Side-chain replacements in a nanobody designed against a Calycomorphotria hydatis protein

The target was a Calycomorphotria hydatis protein annotated as a nickel uptake substrate-specific transmembrane region; the sequence used may represent one domain. The binder was a 116-residue nanobody (VHH).

Target sequence: MILAHSIVCLSAISGCSQQETFLVVPVSGKVLLDGKPLSNMTVYFNPKEFVEEDSVVAGWPSSGTTDEEGKYVLMVARKGGGRGAMPGTHRVTITDNTVDVDKPSRVPERQLQGLEFVVPPDGTESADFFLTSKK

Starting nanobody: EVQLVESGGGLVQAGGSLRLSCAASGSISKALLVGWYRQAPGKQRVVVASILSAGDTLYSNSVKGRFTISRDNAKNTVYLQMNSLKPEDTAVYYCWLYGGGDNEYWGQGTQVTVSS

A model of the two together, with the target as the first chain:
């Protein structure tokens, strides 16, 4: 059940009935491979600093999955979290969701790791990642 | 529905160690995050540690350097190694899995008690 002004966990047995606040700004962008849109990629923004005190959560990871135009929008990777990511420096990791048994990633794995992005205080629509199929 | 079952809790003296395990009934490799929360008596449930599907980890400041989260995708199991335990670590520890959108799953919890 989702209520606008009261959050009651559906399972009283689990004991969750808490309100959380996320300090985030809008973040979106594109993922391209050799200049072309790359769909079905999940982009993770993992902030370098995480603080949760009482009901205020700062620095929780955000994620978004690219569409057919290679565009993604970050959502806080937590139920009830909003659109965006916290301002500041993030480790960025990208996963290729098309990987399966006998289906290797469309992108060399090393390009999907070790990325960084600095989220500006007011957010951005240009958190873009330009990947190549070359080593 | 994914079921999560925690084990490894118990009573330990300050300075001691415990290893929590969380067995999942379904694959954890496709989850966005898996992790551990804890709830001390009279307090809100708060995050302890999480691990992204890509392997990156996140720790609350109160446990950083003392706790280590890890995962074994082949066994569908998440671990929390807790070292240098303090009385303030006393809580019910919950395994948690987030699959995106409304897909959120909780374990039943395991009690950890750290005596001084």
């Amino acid at each position: 059940m989702i209520l606008a002004h009261s959050i009651v966990c559906l399972s009283a047995i689990s004991g969750c009935s808490q309100q959380e606040t996320f300090l985030v700004v809008p973040v979106s962008g594109k993922v391209l491979l050799d200049g072309k849109p790359l769909s079905n990629m999940t982009v993770y923004f993992n902030p370098k600093e995480f603080v949760e005190e009482d009901s205020v959560v700062a620095g929780w990871p955000s994620s978004g999955t690219t569409d057919e135009e290679g565009k993604y929008v970050l959502m806080v990777a937590r139920k009830g979290g909003g659109r965006g990511a916290m301002p500041g420096t993030h480790r960025v990791t990208i996963t290729d969701n098309t990987v399966d048994v006998d289906k290797p990633s469309r992108v060399p794995e090393r390009q999907l790791q070790g990325l960084e992005f600095v989220v500006p205080p007011d957010g951005t629509e240009s958190a873009d990642f330009f990947l190549t199929s070359k080593k | 529905e994914v079921q999560l079952v925690e084990s490894g809790g118990g009573l330990v003296q300050a300075g001691g160690s415990l290893r929590l395990s969380c067995a999942a009934s379904g694959s954890i490799s496709k989850a966005l995050l898996v992790g551990w929360y804890r709830q001390a008596p009279g307090k809100q449930r708060v995050v302890v540690a999480s691990i992204l599907s890509a392997g990156d980890t996140l720790y609350s400041n109160s446990v950083k350097g003392r706790f280590t989260i890890s995962r074994d995708n082949a066994k569908n199991t998440v671990y929390l190694q807790m070292n240098s335990l303090k009385p303030e670590d006393t809580a019910v520890y919950y395994c948690w899995l987030y699959g995106g959108g409304d897909n959120e799953y909780w374990g039943q919890g395991t009690q950890v008690t750290v005596s001084s």

The site combined target strand residues Y44, N46, R91 and T93 with loops carrying F50, W60, P61 and the A77–R78–K79 segment. The nanobody's CDR2 faced the strands, its CDR3 met A77–K79, and residues from its framework and CDRs surrounded target W60. Numbering is sequential along each chain and follows no antibody scheme. All structures, and all gains and losses described here, were computed rather than measured.

1. The first candidate carried Y98D, replacing a CDR3 tyrosine that lay against target A77, R78 and K79. It came out far behind the starting design in the prediction, and no reliable pose emerged. Although aspartate is opposite in charge to this basic loop, it probably could not substitute for a broad ring resting against long side chains.

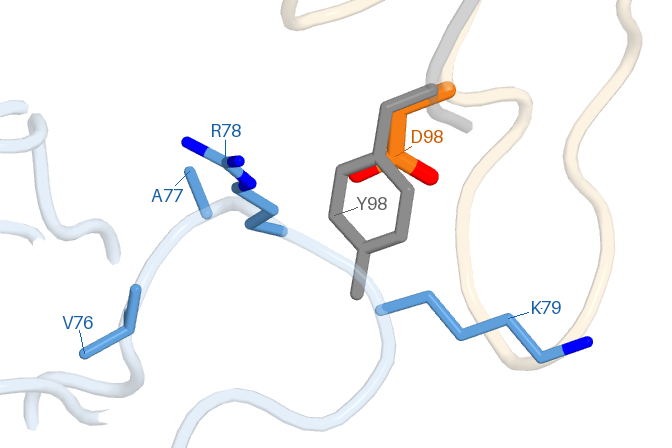
Y98D laid onto the earlier design's pose, with the old side chain gray, the new one orange, and target V76, A77, R78 and K79 blue. These views use one predicted model apiece and draw its polar contacts as dashes; only those that persist from model to model count as bonds in the text.

2. The replacement L58W enlarged a CDR2 leucine that contacted target F50, W60 and P61. It was predicted to be deleterious. The complex could not be modelled with confidence, so crowding by the bulkier indole remained only a plausible explanation.

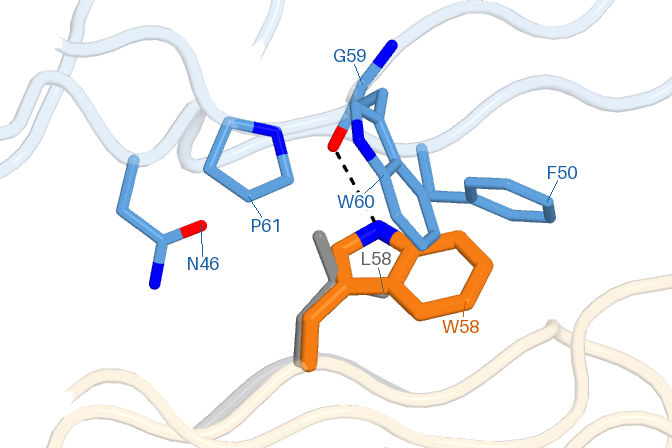
L58W beside target N46, F50, G59, W60 and P61.

3. Y59E placed an acid at a CDR2 position where tyrosine only grazed target F50. The candidate fell behind the starting design in the prediction and had no dependable pose. So marginal an original contact did not explain the loss.

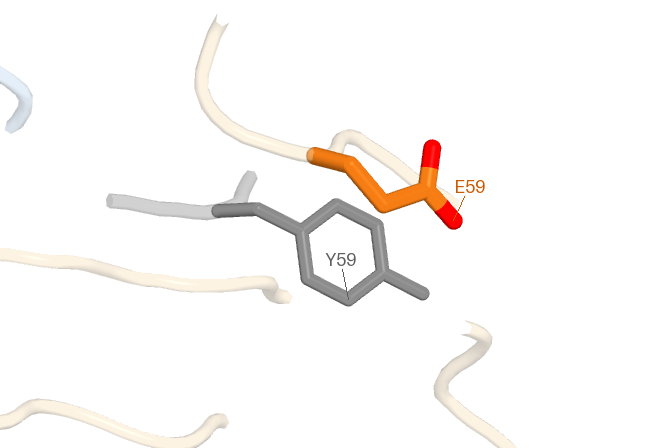
Y59E, with no target residue near enough to be drawn.

4. S50R/D56Y/Y59F altered CDR2, where D56 formed a salt bridge with target R91 and a hydrogen bond with target T93, while S50 and Y59 brushed target W60 and F50, respectively. The set was predicted to destabilize the complex, and its placement was uncertain. Loss of the charge pair may have contributed, but the replacements were not separated.

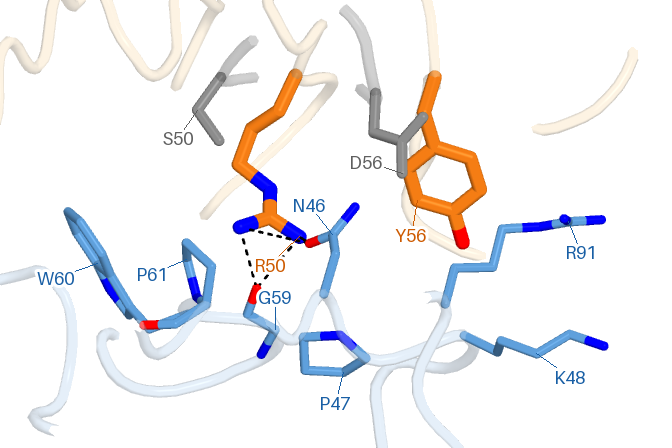
D56Y and S50R among target residues including N46, W60, P61 and R91.

5. In A54T, a CDR2 alanine resting on target T93 became threonine. This candidate came out ahead in the prediction and became the current lead. The threonine reached target Y44 as well as T93, suggesting that a larger, branched side chain covered the strand surface better. That apparently outweighed the loss of packing between binder L33 and target A77, and between binder Y37 and target R78.

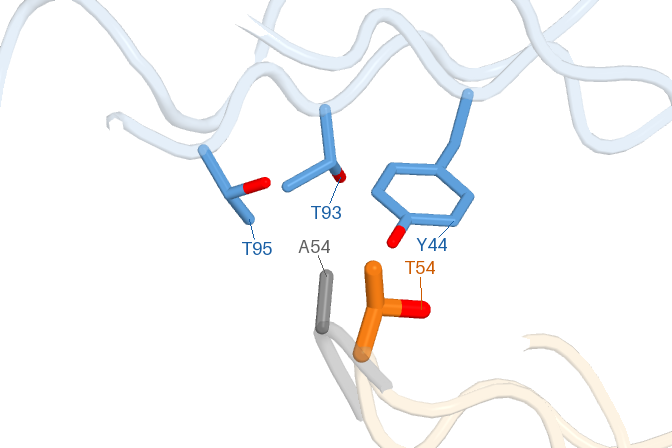
A54T with target Y44, T93 and T95.

6. L52F introduced a ring at a CDR2 position that, in the current lead, touched target N46 and P61. The replacement was predicted to be deleterious and was not kept. Phenylalanine contacted target Y44, N46 and T93 but not P61, and moving from the loop toward the strands may have been a poor exchange.

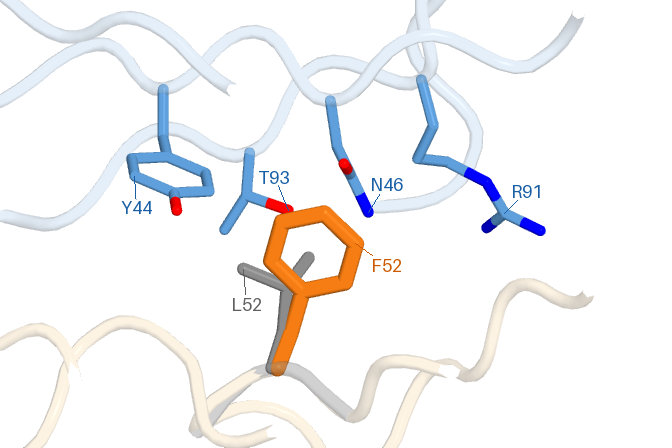
L52F near target Y44, N46, R91 and T93, with the old binder laid onto the new pose.

7. L33S/L52F/T54F changed CDR1 and CDR2 together. Beforehand, binder L33 lay against target W60, L52 against target N46 and P61, and T54 against target Y44 and T93. The combination was predicted to stabilize the complex and became the current lead. Binder F54 spanned target Y44, N46, P61 and T93, F52 settled on target W60 and P61, and S33 just reached target A77. Binder S50 also gained packing with target W60, and D56 a hydrogen bond to target N46. Because L52F alone had fallen behind, its effect seemed to depend on its neighbors: the smaller residue 33 may have opened room beside target W60 while residue 54 occupied the strands. No single replacement could be credited.

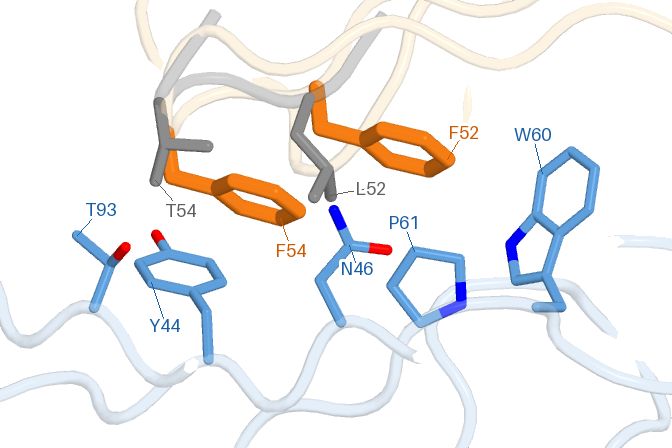
T54F and L52F with target Y44, N46, W60, P61 and T93.

8. L58W was applied to the new lead, whose leucine contacted target F50 and W60. The prediction placed this candidate behind. Tryptophan met target V56, V57 and W60 and hydrogen-bonded to the backbone of target A58. Although contacts also formed with target A77 and R78, binder Q44 lost its hydrogen bond to target S55 and binder V47 left target F50. The large ring may have disturbed the adjacent framework's fit, consistent with its earlier result.

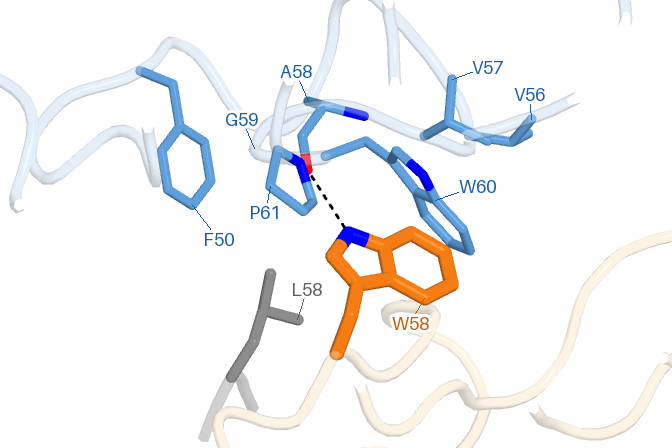
L58W alongside target F50 and the stretch from V56 to P61.

9. S50N/Y59L/Y98W replaced a serine lying against target W60, a tyrosine skimming target F50, and the tyrosine covering target A77, R78 and K79. It was predicted to be strongly deleterious. Binder N50 and W98 kept those partners and L59 had no stable contact, but the nanobody shifted, separating its Q44 from target S55 and its F54 from target N46. Added bulk at position 50 or 98 may have displaced it.

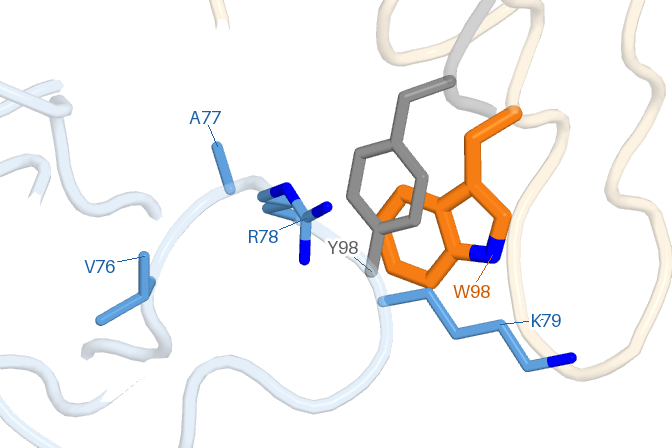
Y98W next to target V76, A77, R78 and K79.

10. F54W/L58M/Y98A changed the binder residues contacting, respectively, the target's Y44–N46–P61–T93 patch, its F50 and W60, and its A77–K79 segment. The candidate came out far behind the current lead in the prediction, without a trustworthy pose. Removing the ring at position 98 was a plausible cause, given Y98D, although the other replacements could have contributed.

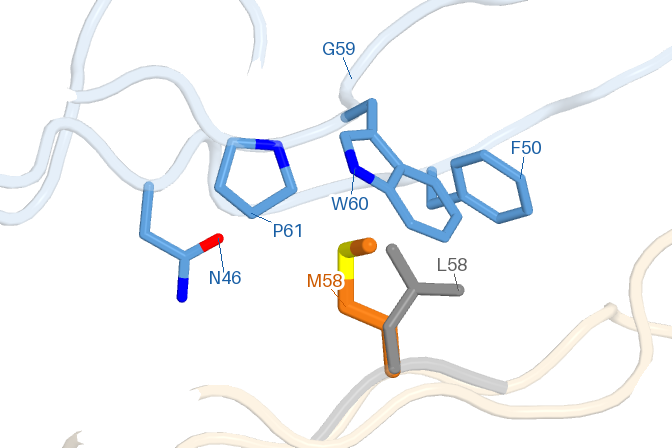
L58M laid onto the earlier design's pose, near target N46, F50, G59, W60 and P61.

11. D56Q substituted a neutral amide for the aspartate that paired with target R91 and hydrogen-bonded to target N46. It was predicted to destabilize the complex greatly, and the binding geometry was left unresolved. Glutamine can form hydrogen bonds but is longer and cannot form a salt bridge, so the charge, the short reach or both probably mattered.

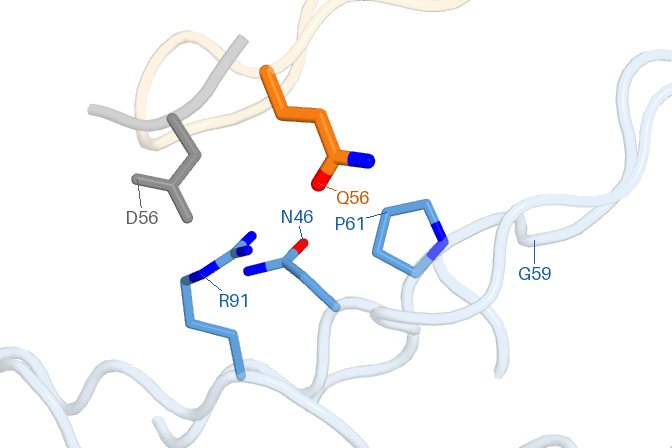
D56Q with target N46, G59, P61 and R91.

12. S33N lengthened the CDR1 serine that lightly touched target A77. In the prediction it finished behind the current lead. The asparagine formed a hydrogen bond to the backbone of target A77, an apparent gain that left the outcome unexplained.

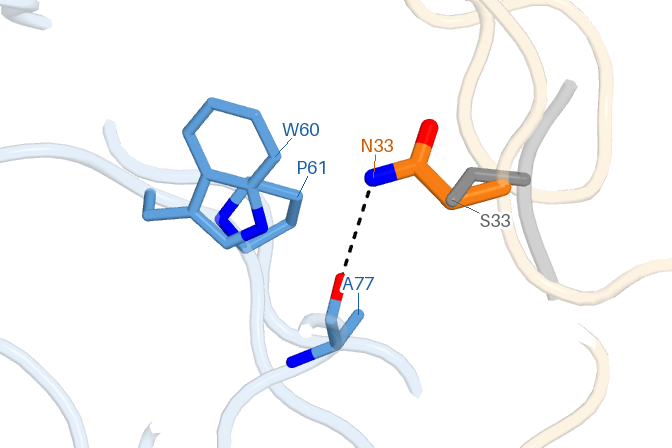
S33N beside target W60, P61 and A77.

13. F54I exchanged the ring spanning target Y44, N46, P61 and T93 for a branched aliphatic group. The replacement was predicted to be beneficial, and this candidate became the current lead. Isoleucine retained only target Y44 and T93, but binder S33 now hydrogen-bonded to the backbone of target A77, and binder F52 also reached that alanine. A more compact side chain may have let these neighbors settle closer.

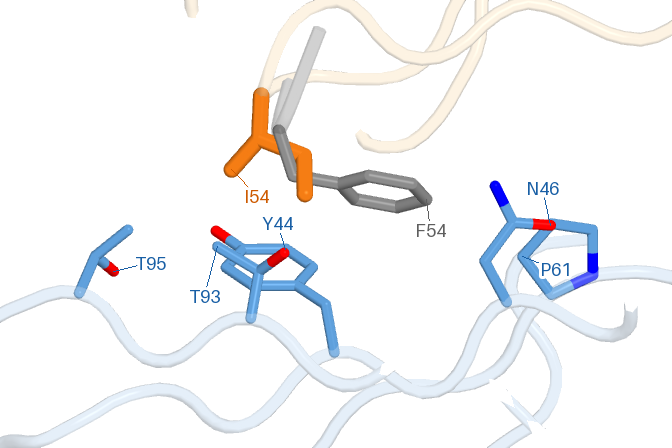
F54I with target Y44, N46, P61, T93 and T95.

14. L32V shortened a CDR1 leucine that by then rested on target A77. It was predicted to destabilize the complex. Valine kept the same partner, so the contacts offered no clear reason, though its shorter reach may have loosened the fit.

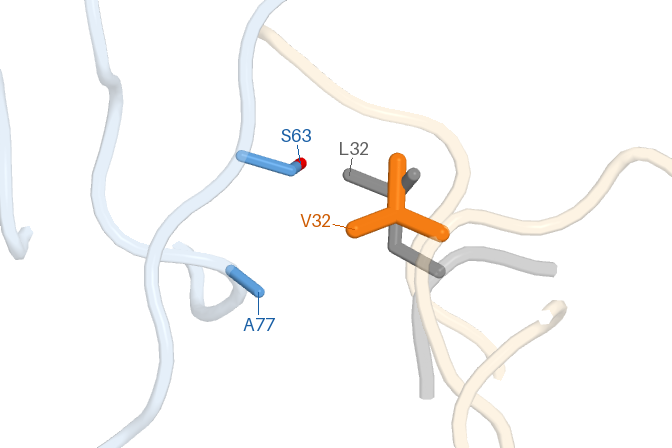
L32V near target S63 and A77.

15. L32M/I54P/G101S replaced the leucine on target A77, the isoleucine on target Y44 and T93, and a CDR3 glycine at the edge of target K79. The prediction put this candidate far behind the current lead. Methionine and proline kept the earlier partners, proline added target T95, and binder D102 reached target K79, while S101 made no lasting contact. However, the pose moved, and binder S50, F52 and S53 lost their interactions with target W60, A77 and Y44, respectively. Proline's constrained backbone may have distorted CDR2, but its effect was not isolated.

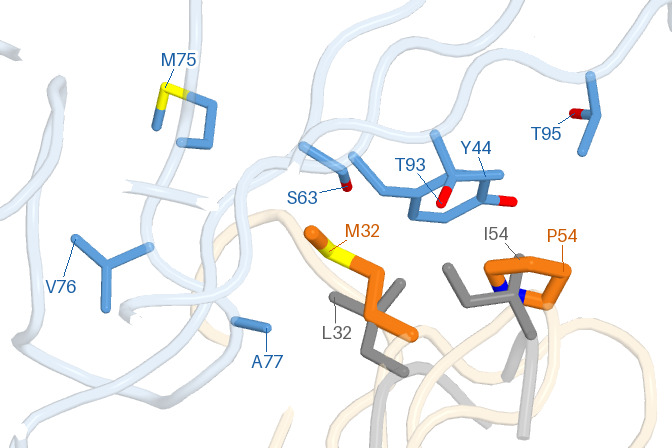
I54P and L32M among target residues including Y44, A77, T93 and T95.

The best design overall was candidate 13, which differed from the starting nanobody by L33S/L52F/A54I. It came out far ahead of the start in the prediction, and its interface was modelled with confidence.

Final nanobody: EVQLVESGGGLVQAGGSLRLSCAASGSISKALSVGWYRQAPGKQRVVVASIFSIGDTLYSNSVKGRFTISRDNAKNTVYLQMNSLKPEDTAVYYCWLYGGGDNEYWGQGTQVTVSS

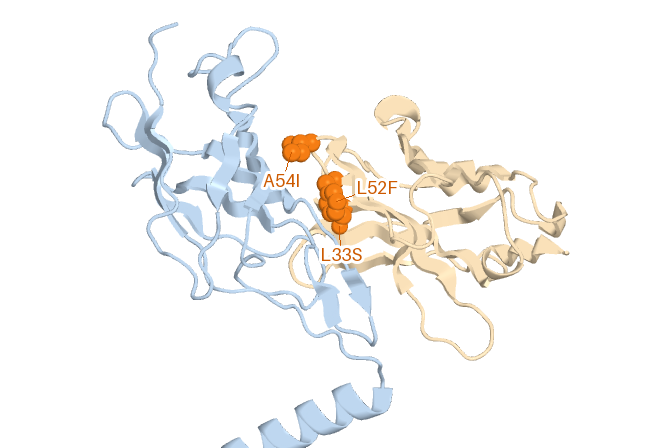
The whole final complex, with the target pale blue, the binder pale orange, and side chains differing from the start as orange spheres.

For this target, the predictions favored a largely hydrophobic enclosure of its W60, supplied by binder V47, S50, F52, L58 and W96. Phenylalanine at binder position 52 was favored only alongside a small serine at 33 and a hydrophobic residue at 54, where isoleucine suited target Y44 and T93 best. The predictions also favored a short acid at binder position 56, facing target R91 and N46, and tyrosine at 98 along target A77–K79; single replacements at either brought large predicted losses. Binder Y37, Q44, S53 and E104 added modelled polar links to target R78, S55, Y44 and K79, respectively, but were never varied. The predictions disfavored neutralizing binder position 56, exchanging the ring at 98 for an acid, and placing tryptophan at 58, glutamate at 59, asparagine at 33 or valine at 32. Proline or tryptophan at 54 and larger residues at 50 fell behind only in combinations. Overall, side chains that fitted with their neighbors appeared to be favored over those that merely touched more of the target.